Designing a minibinder against the biofilm growth-associated repressor

Target, the biofilm growth-associated repressor: MAVKASTRTAVATRPSPPKSRSAKVADQRFQQAKRASILLKHVSDPTRLQVILILSEGERHVGALCEQLSQSQPAVSHHLALLRHGNIIAPRRQGKNNFYSLTETGADLARVVKNLIG

Starting binder, 69 residues: MRFSRETLERMVRDAEETFERLRGSSDESRRLVAEVYAEILIEAAEESGPELEDLARRLRRALREFRAS

Here is the predicted structure of the unmutated complex.
Amino acid sequence: MAVKASTRTAVATRPSPPKSRSAKVADQRFQQAKRASILLKHVSDPTRLQVILILSEGERHVGALCEQLSQSQPAVSHHLALLRHGNIIAPRRQGKNNFYSLTETGADLARVVKNLIG
Amino acid sequence: MRFSRETLERMVRDAEETFERLRGSSDESRRLVAEVYAEILIEAAEESGPELEDLARRLRRALREFRAS
């Protein structure tokens, strides 16, 4: 555990000195681990994983997602918001309809998941 | 999860090709997905026993080089 980072997530016990080369590398690795953790949480959630896999086969209207997932719209919308903020899916509005598709990152993730589960 | 050597080798090649496409890229999200995939494959190879250790070493080297790019 390092109490050293000048980032907003670090706990510092002293005034923040200028960062050394080693401190910069350690901070970058910590931020990468945090991002990986968030990414992995998406695929470990059964509903969000189902959304990713459904969308890997093509764009879907929100109503179709609710139907395929057998879940209420508020429940599905919560998961879609998390995936959107994670840059895994993107919305597309066409008239009154909201459609969702995978981003490039989401497509990469779906491909990895498909390879791993066979 | 257990993979045959043929399947794991194919996935390792796929991960290496992804590293080549993203080499030097500033798209940190796509780089992260590629790195996580490689780490999962390395662990799978190491857990399968000594006959797949060469694949683990190969991919570990590629990952190290990718992170440096």

The site is a helical surface formed by two stretches of the target, Q32 to L40 and E104 to L116. It combines nonpolar side chains, including A36, L39, V112 and L116, with polar and charged ones, including E104, T105, D108, R111 and N115. The starting binder faces it mainly with its first two helices. Each round mutates the incumbent, meaning the best design so far, and every mutation is in the binder. All structures and binding effects here are computed, not measured, and may be mistaken.

Round 1. M11L is predicted to bind more tightly. This helix 1 position rests against target N115 both before and after, so the contacts alone do not explain the gain. Leucine has fewer rotatable bonds than methionine and may make the same contact at a smaller cost in flexibility. L11 is carried forward.

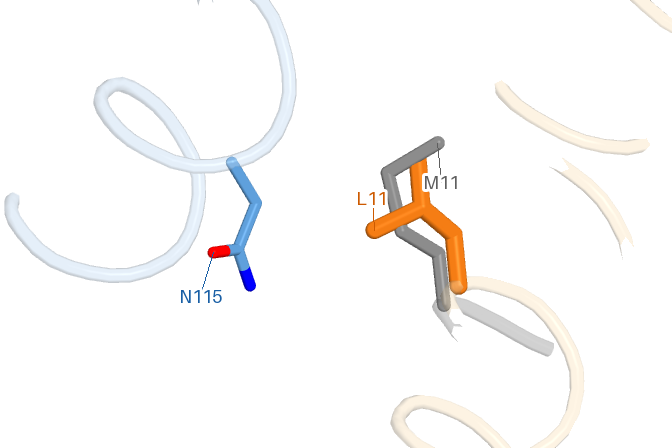
M11L beside target N115, with the old side chain gray, the new one orange and the target blue. In every panel, a dashed line is a polar contact in that particular model; only those that persist from model to model count as bonds in the text.

Round 2. With L11I/T18A/L32F, predicted affinity is far lower, and the binder cannot be placed on the target with confidence. In the incumbent, L11 touches target N115, T18 hydrogen-bonds to target R111, and L32 in helix 2 lies against target R35, A36 and L39. Alanine cannot keep that hydrogen bond, and phenylalanine may be too bulky for its spot, but the loss cannot be assigned to any one mutation. The incumbent stays.

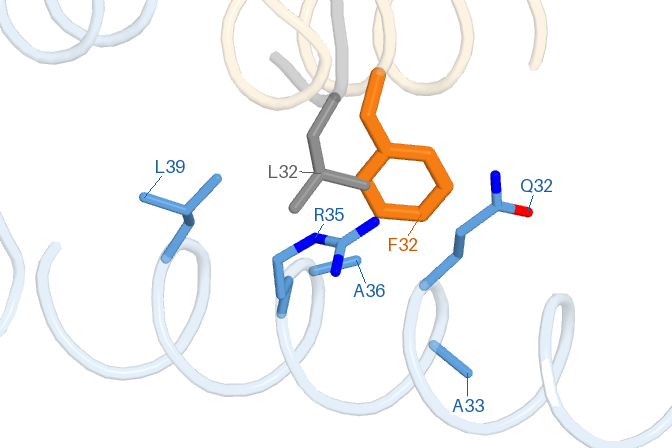
L32F among target Q32, R35, A36 and L39.

Round 3. R30K/L32I/P50A is predicted to be very damaging and is not kept. No reliable complex emerges, leaving only the old contacts as a guide. Binder R30 lies along target E104 and T105 and forms salt bridges with E104 and D108. Lysine keeps the charge but lacks the broad guanidinium group that may let arginine engage both acids. Isoleucine changes the shape that binder position 32 presents to target R35, A36 and L39, while binder P50, in a loop, has no lasting target contact. Their separate effects are unknown.

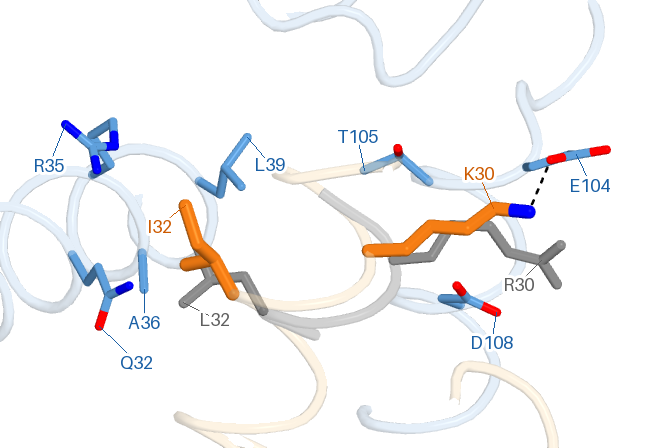
L32I and R30K with target R35, A36, L39, E104, T105 and D108.

Round 4. Y37R makes the modelled interaction much weaker, with no dependable bound arrangement. Binder Y37, in helix 2, covers target V112 and L116 and hydrogen-bonds to N115. Arginine can also donate hydrogen bonds, but a flexible, charged side chain is probably a poor substitute for a ring on this nonpolar patch. Y37 remains.

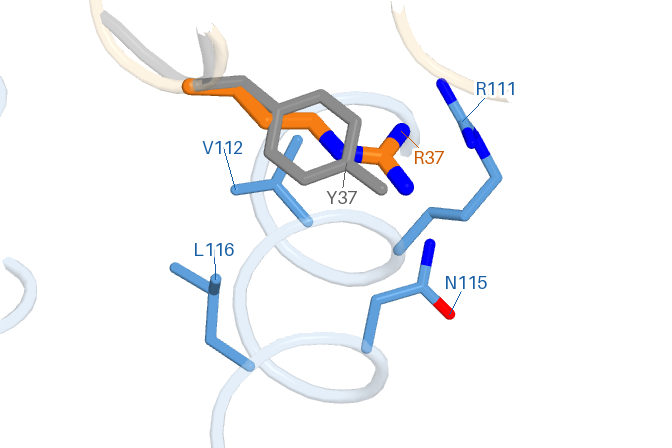
Y37R laid onto the earlier design's pose, near target R111, V112, N115 and L116.

Round 5. For F3Y/T18M/L59A, predicted binding is improved. Binder F3, in a loop, only grazes target L116, whereas tyrosine hydrogen-bonds to that residue's backbone. In helix 1, T18M trades a hydrogen bond to target R111 for packing against D108 and V112, plausibly because methionine reaches farther. Binder position 59, in helix 3, has no steady target contact in either form. Either new interaction could account for the gain, and all three mutations enter the incumbent together.

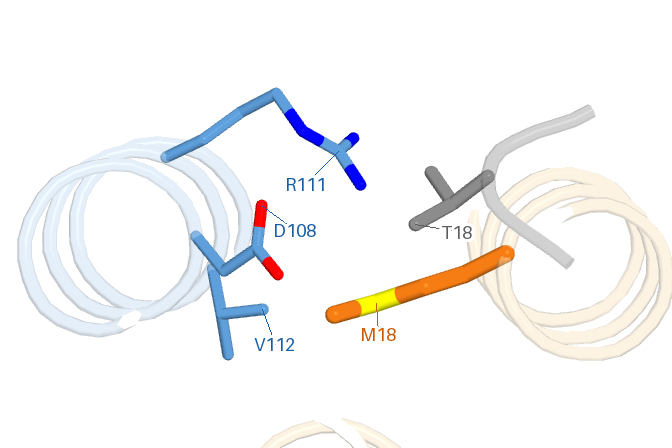
T18M with target D108, R111 and V112.

Round 6. Y37L is predicted to bind far more weakly, and its position on the target is uncertain. Leucine is nonpolar, like the target V112 and L116 beneath the tyrosine, but it is shorter and cannot hydrogen-bond to target N115. Taken with round 4, this suggests that neither polarity nor hydrophobicity alone is enough, and that tyrosine's size and shape matter. The incumbent is retained.

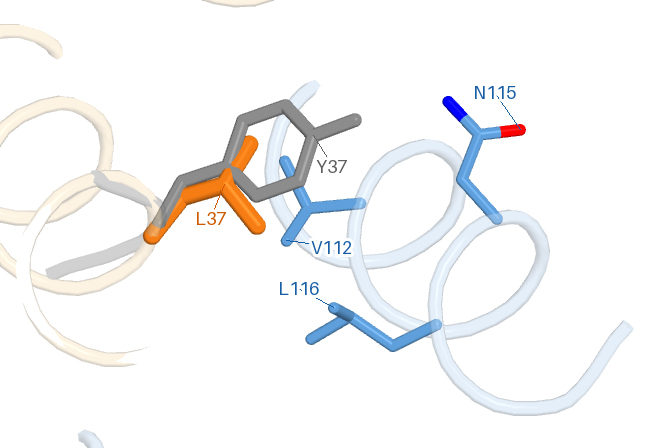
Y37L superimposed on the earlier design's pose, with target V112, N115 and L116.

Round 7. V33Y sharply reduces predicted binding and is discarded. Binder V33 sits in helix 2 against target L39, D108 and L109, where the two stretches of the site meet. The variant yields no trustworthy complex. A likely reason is that a space suited to compact valine cannot hold an aromatic ring without pushing the helices apart.

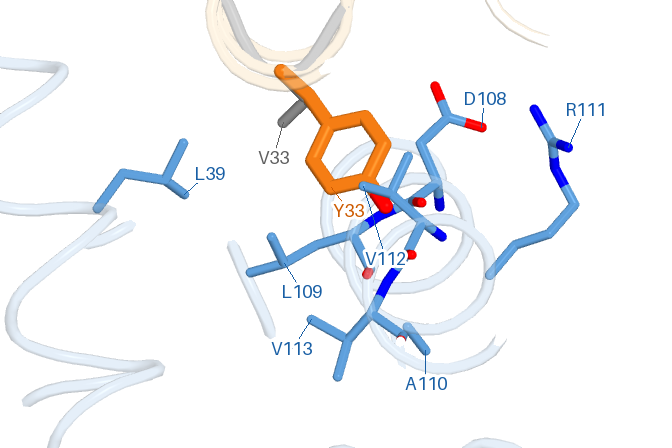
V33Y laid onto the earlier design's pose, among target L39, D108, L109 and V112.

Round 8. S29G is predicted to be advantageous. Serine, near the start of helix 2, rests on target T105, while glycine only brushes it. However, the backbone of neighboring binder R30 gains a hydrogen bond to T105. Removing the side chain may let the main chain come closer, exchanging a small packing contact for a polar one. G29 joins the incumbent.

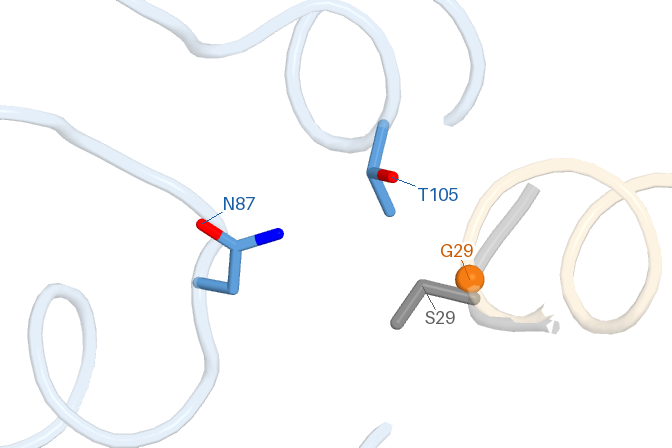
S29G with target N87 and T105.

Round 9. Under D14L/G29S/V33M, the modelled interaction gets much weaker, and no binding geometry is reliable. Leucine cannot reproduce the salt bridge from binder D14 to target R111 or its hydrogen bond to N115. G29S reverses the previous gain beside target T105, and V33M puts a longer side chain where valine meets target L39, D108 and L109. Each could contribute, and none is kept.

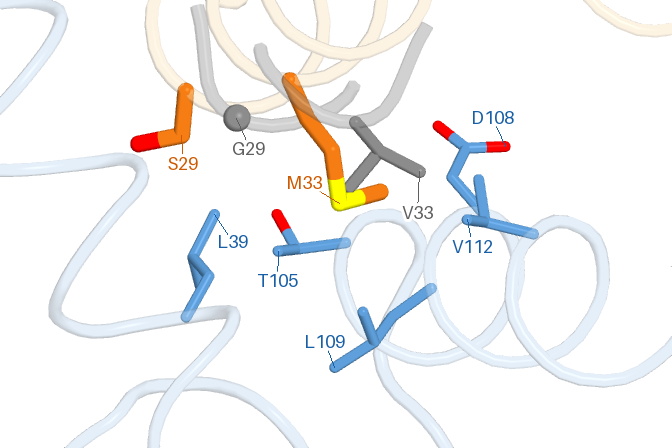
V33M and G29S with target L39, T105, D108, L109 and V112.

Round 10. M1L/G29M/R30G has far lower predicted affinity. Binder position 1 skims target L116 as before, and M29 now packs against target T105. G30, however, loses arginine's salt bridges to target E104 and D108, its packing and its backbone hydrogen bond. Binder M18 also loses contact with target V112. In return, binder R21 pairs with target D108, and binder D27 leaves the like-charged target E104 and hydrogen-bonds to T105. Losing R30 is a plausible main cause, though it is not isolated. The incumbent stands.

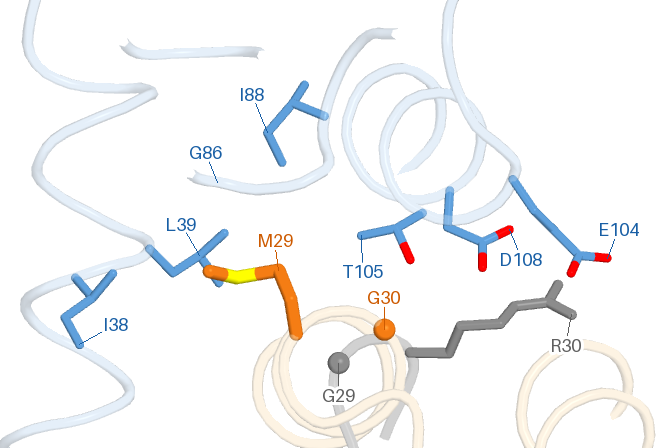
R30G and G29M near target L39, E104, T105 and D108.

Round 11. E28F is predicted to be strongly damaging and is dropped. Binder E28, in helix 2, has no persistent target contact. Phenylalanine adds packing against target Q32 and R35, yet the hydrogen bond from the binder's R30 backbone to target T105 disappears. Accommodating the ring may shift this end of the helix, so that a new contact comes at the expense of a more useful one.

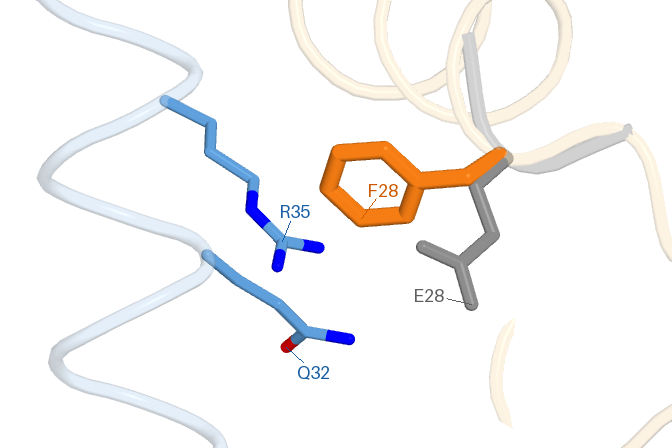
E28F beside target Q32 and R35.

Round 12. E28D is predicted to be tolerated, with essentially no change in binding. Aspartate keeps the negative charge and makes only glancing contact with target R35, where glutamate has no steady partner. Unlike phenylalanine, it seems small enough to leave the neighboring interactions alone. With no clear gain, the incumbent keeps E28.

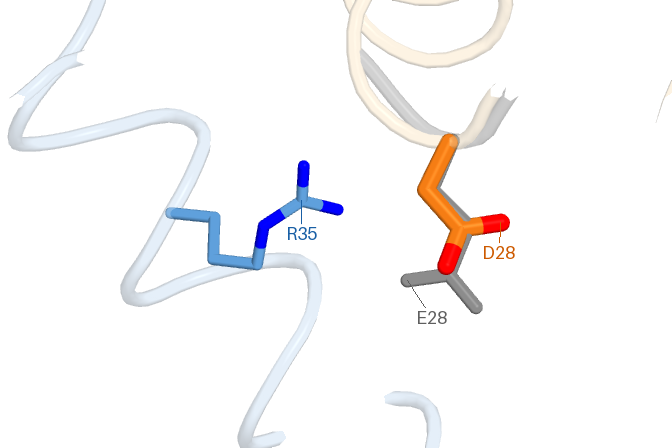
E28D beside target R35.

Round 13. E35T leaves predicted binding about the same. Binder E35, in helix 2, hydrogen-bonds to target Q32, and the shorter threonine makes no lasting contact. That bond apparently adds little, as often happens when water can satisfy the same polar groups. E35 stays in the incumbent.

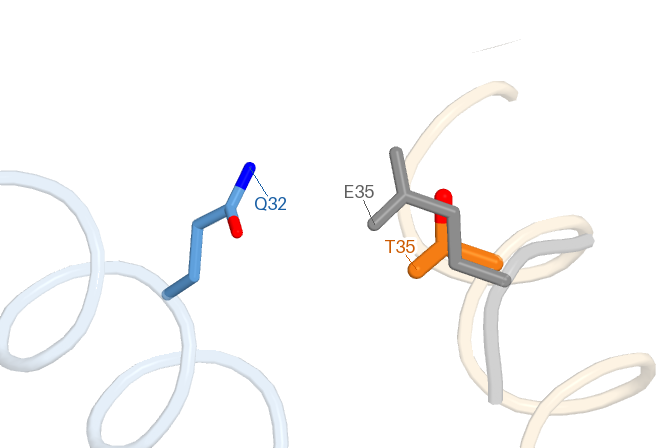
E35T with target Q32.

Round 14. Y3F/F19L/R23P is predicted to bind more weakly. Without its hydroxyl, binder position 3 loses the hydrogen bond to the backbone of target L116. Binder positions 19 and 23 have no steady target contact before or after, but binder M18 shifts from target D108 to R111, and binder D27 gains a hydrogen bond to target T105. The result agrees with round 5 in suggesting a role for Y3, although the other mutations could alter the binder's own shape. None is adopted.

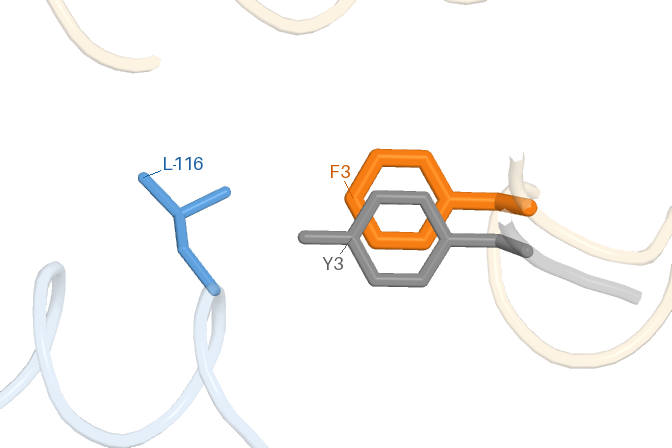
Y3F next to target L116.

Round 15. With D27T/V33F/L41V, predicted binding is greatly reduced, and no convincing complex is found. D27T removes a negative loop charge near target E104, which might be expected to help, and binder L41 only grazes target L116. V33F, as in round 7, introduces a ring where valine fits against target L39, D108 and L109. Crowding there is the likeliest explanation, though the combination cannot prove it. The incumbent is unchanged.

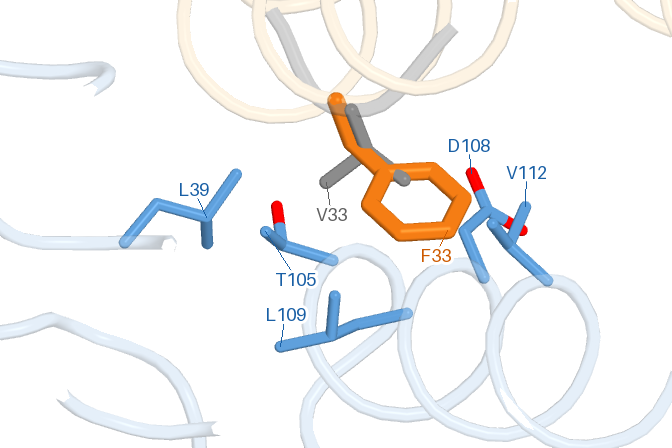
V33F placed on the earlier design's pose, among target L39, T105, D108, L109 and V112.

Round 16. D14M makes predicted affinity much lower and is rejected. Methionine still touches target N115, but aspartate's hydrogen bond to it and salt bridge with target R111 are both gone. New packing between binder L32 and target Q32 does not compensate. This single mutation suggests that helix 1 needs a charged, hydrogen-bonding partner here, which also fits the D14L variant of round 9.

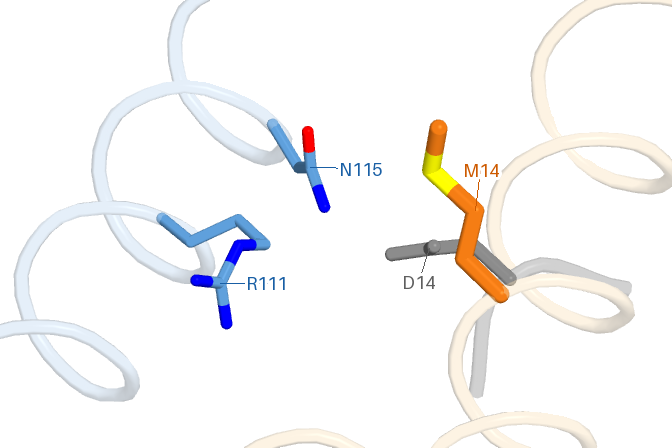
D14M with target R111 and N115.

The best design overall is the incumbent from round 8. It carries F3Y/M11L/T18M/S29G/L59A and is predicted to bind far more tightly than the starting binder, with a confidently modelled interface.

Final sequence: MRYSRETLERLVRDAEEMFERLRGSSDEGRRLVAEVYAEILIEAAEESGPELEDLARRARRALREFRAS

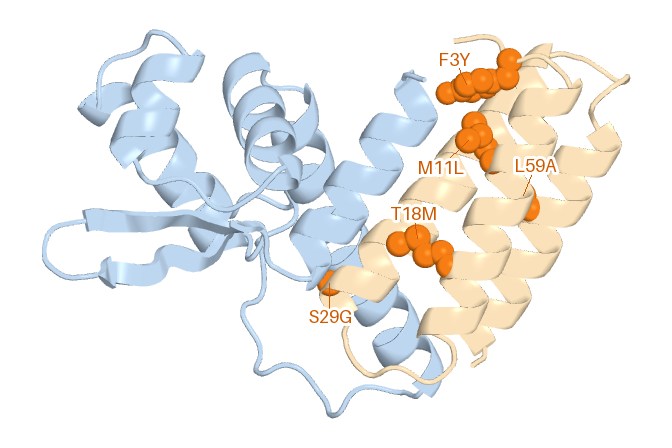
The whole final complex, with the target pale blue, the binder pale orange and the side chains that differ from the start as orange spheres.

Against this target, the predictions favor a closely fitted, largely nonpolar face on binder helix 2. Binder L32, V33 and V36 cover the region around target A36, L39, L40 and L109, while binder Y37 and I40 cover the patch formed by target V112 and L116. The clearest preferences are a compact valine at binder position 33 and a tyrosine at 37.

Around that face, the predictions favor complementary charges: binder D14 for target R111 and N115, and probably binder R30 for target E104 and D108, although R30 is only changed in combination. They also favor leucine at binder position 11 and glycine at 29, which appears to let the backbone reach target T105. Binder Y3 and M18 add a hydrogen bond and packing, but are supported only as part of a group.

The changes the predictions disfavor in the binder are bulk at 33, arginine or leucine at 37, a nonpolar residue at 14 and phenylalanine at 28. There is more freedom at the margins, where aspartate at 28 and threonine at 35 are each predicted to be tolerated.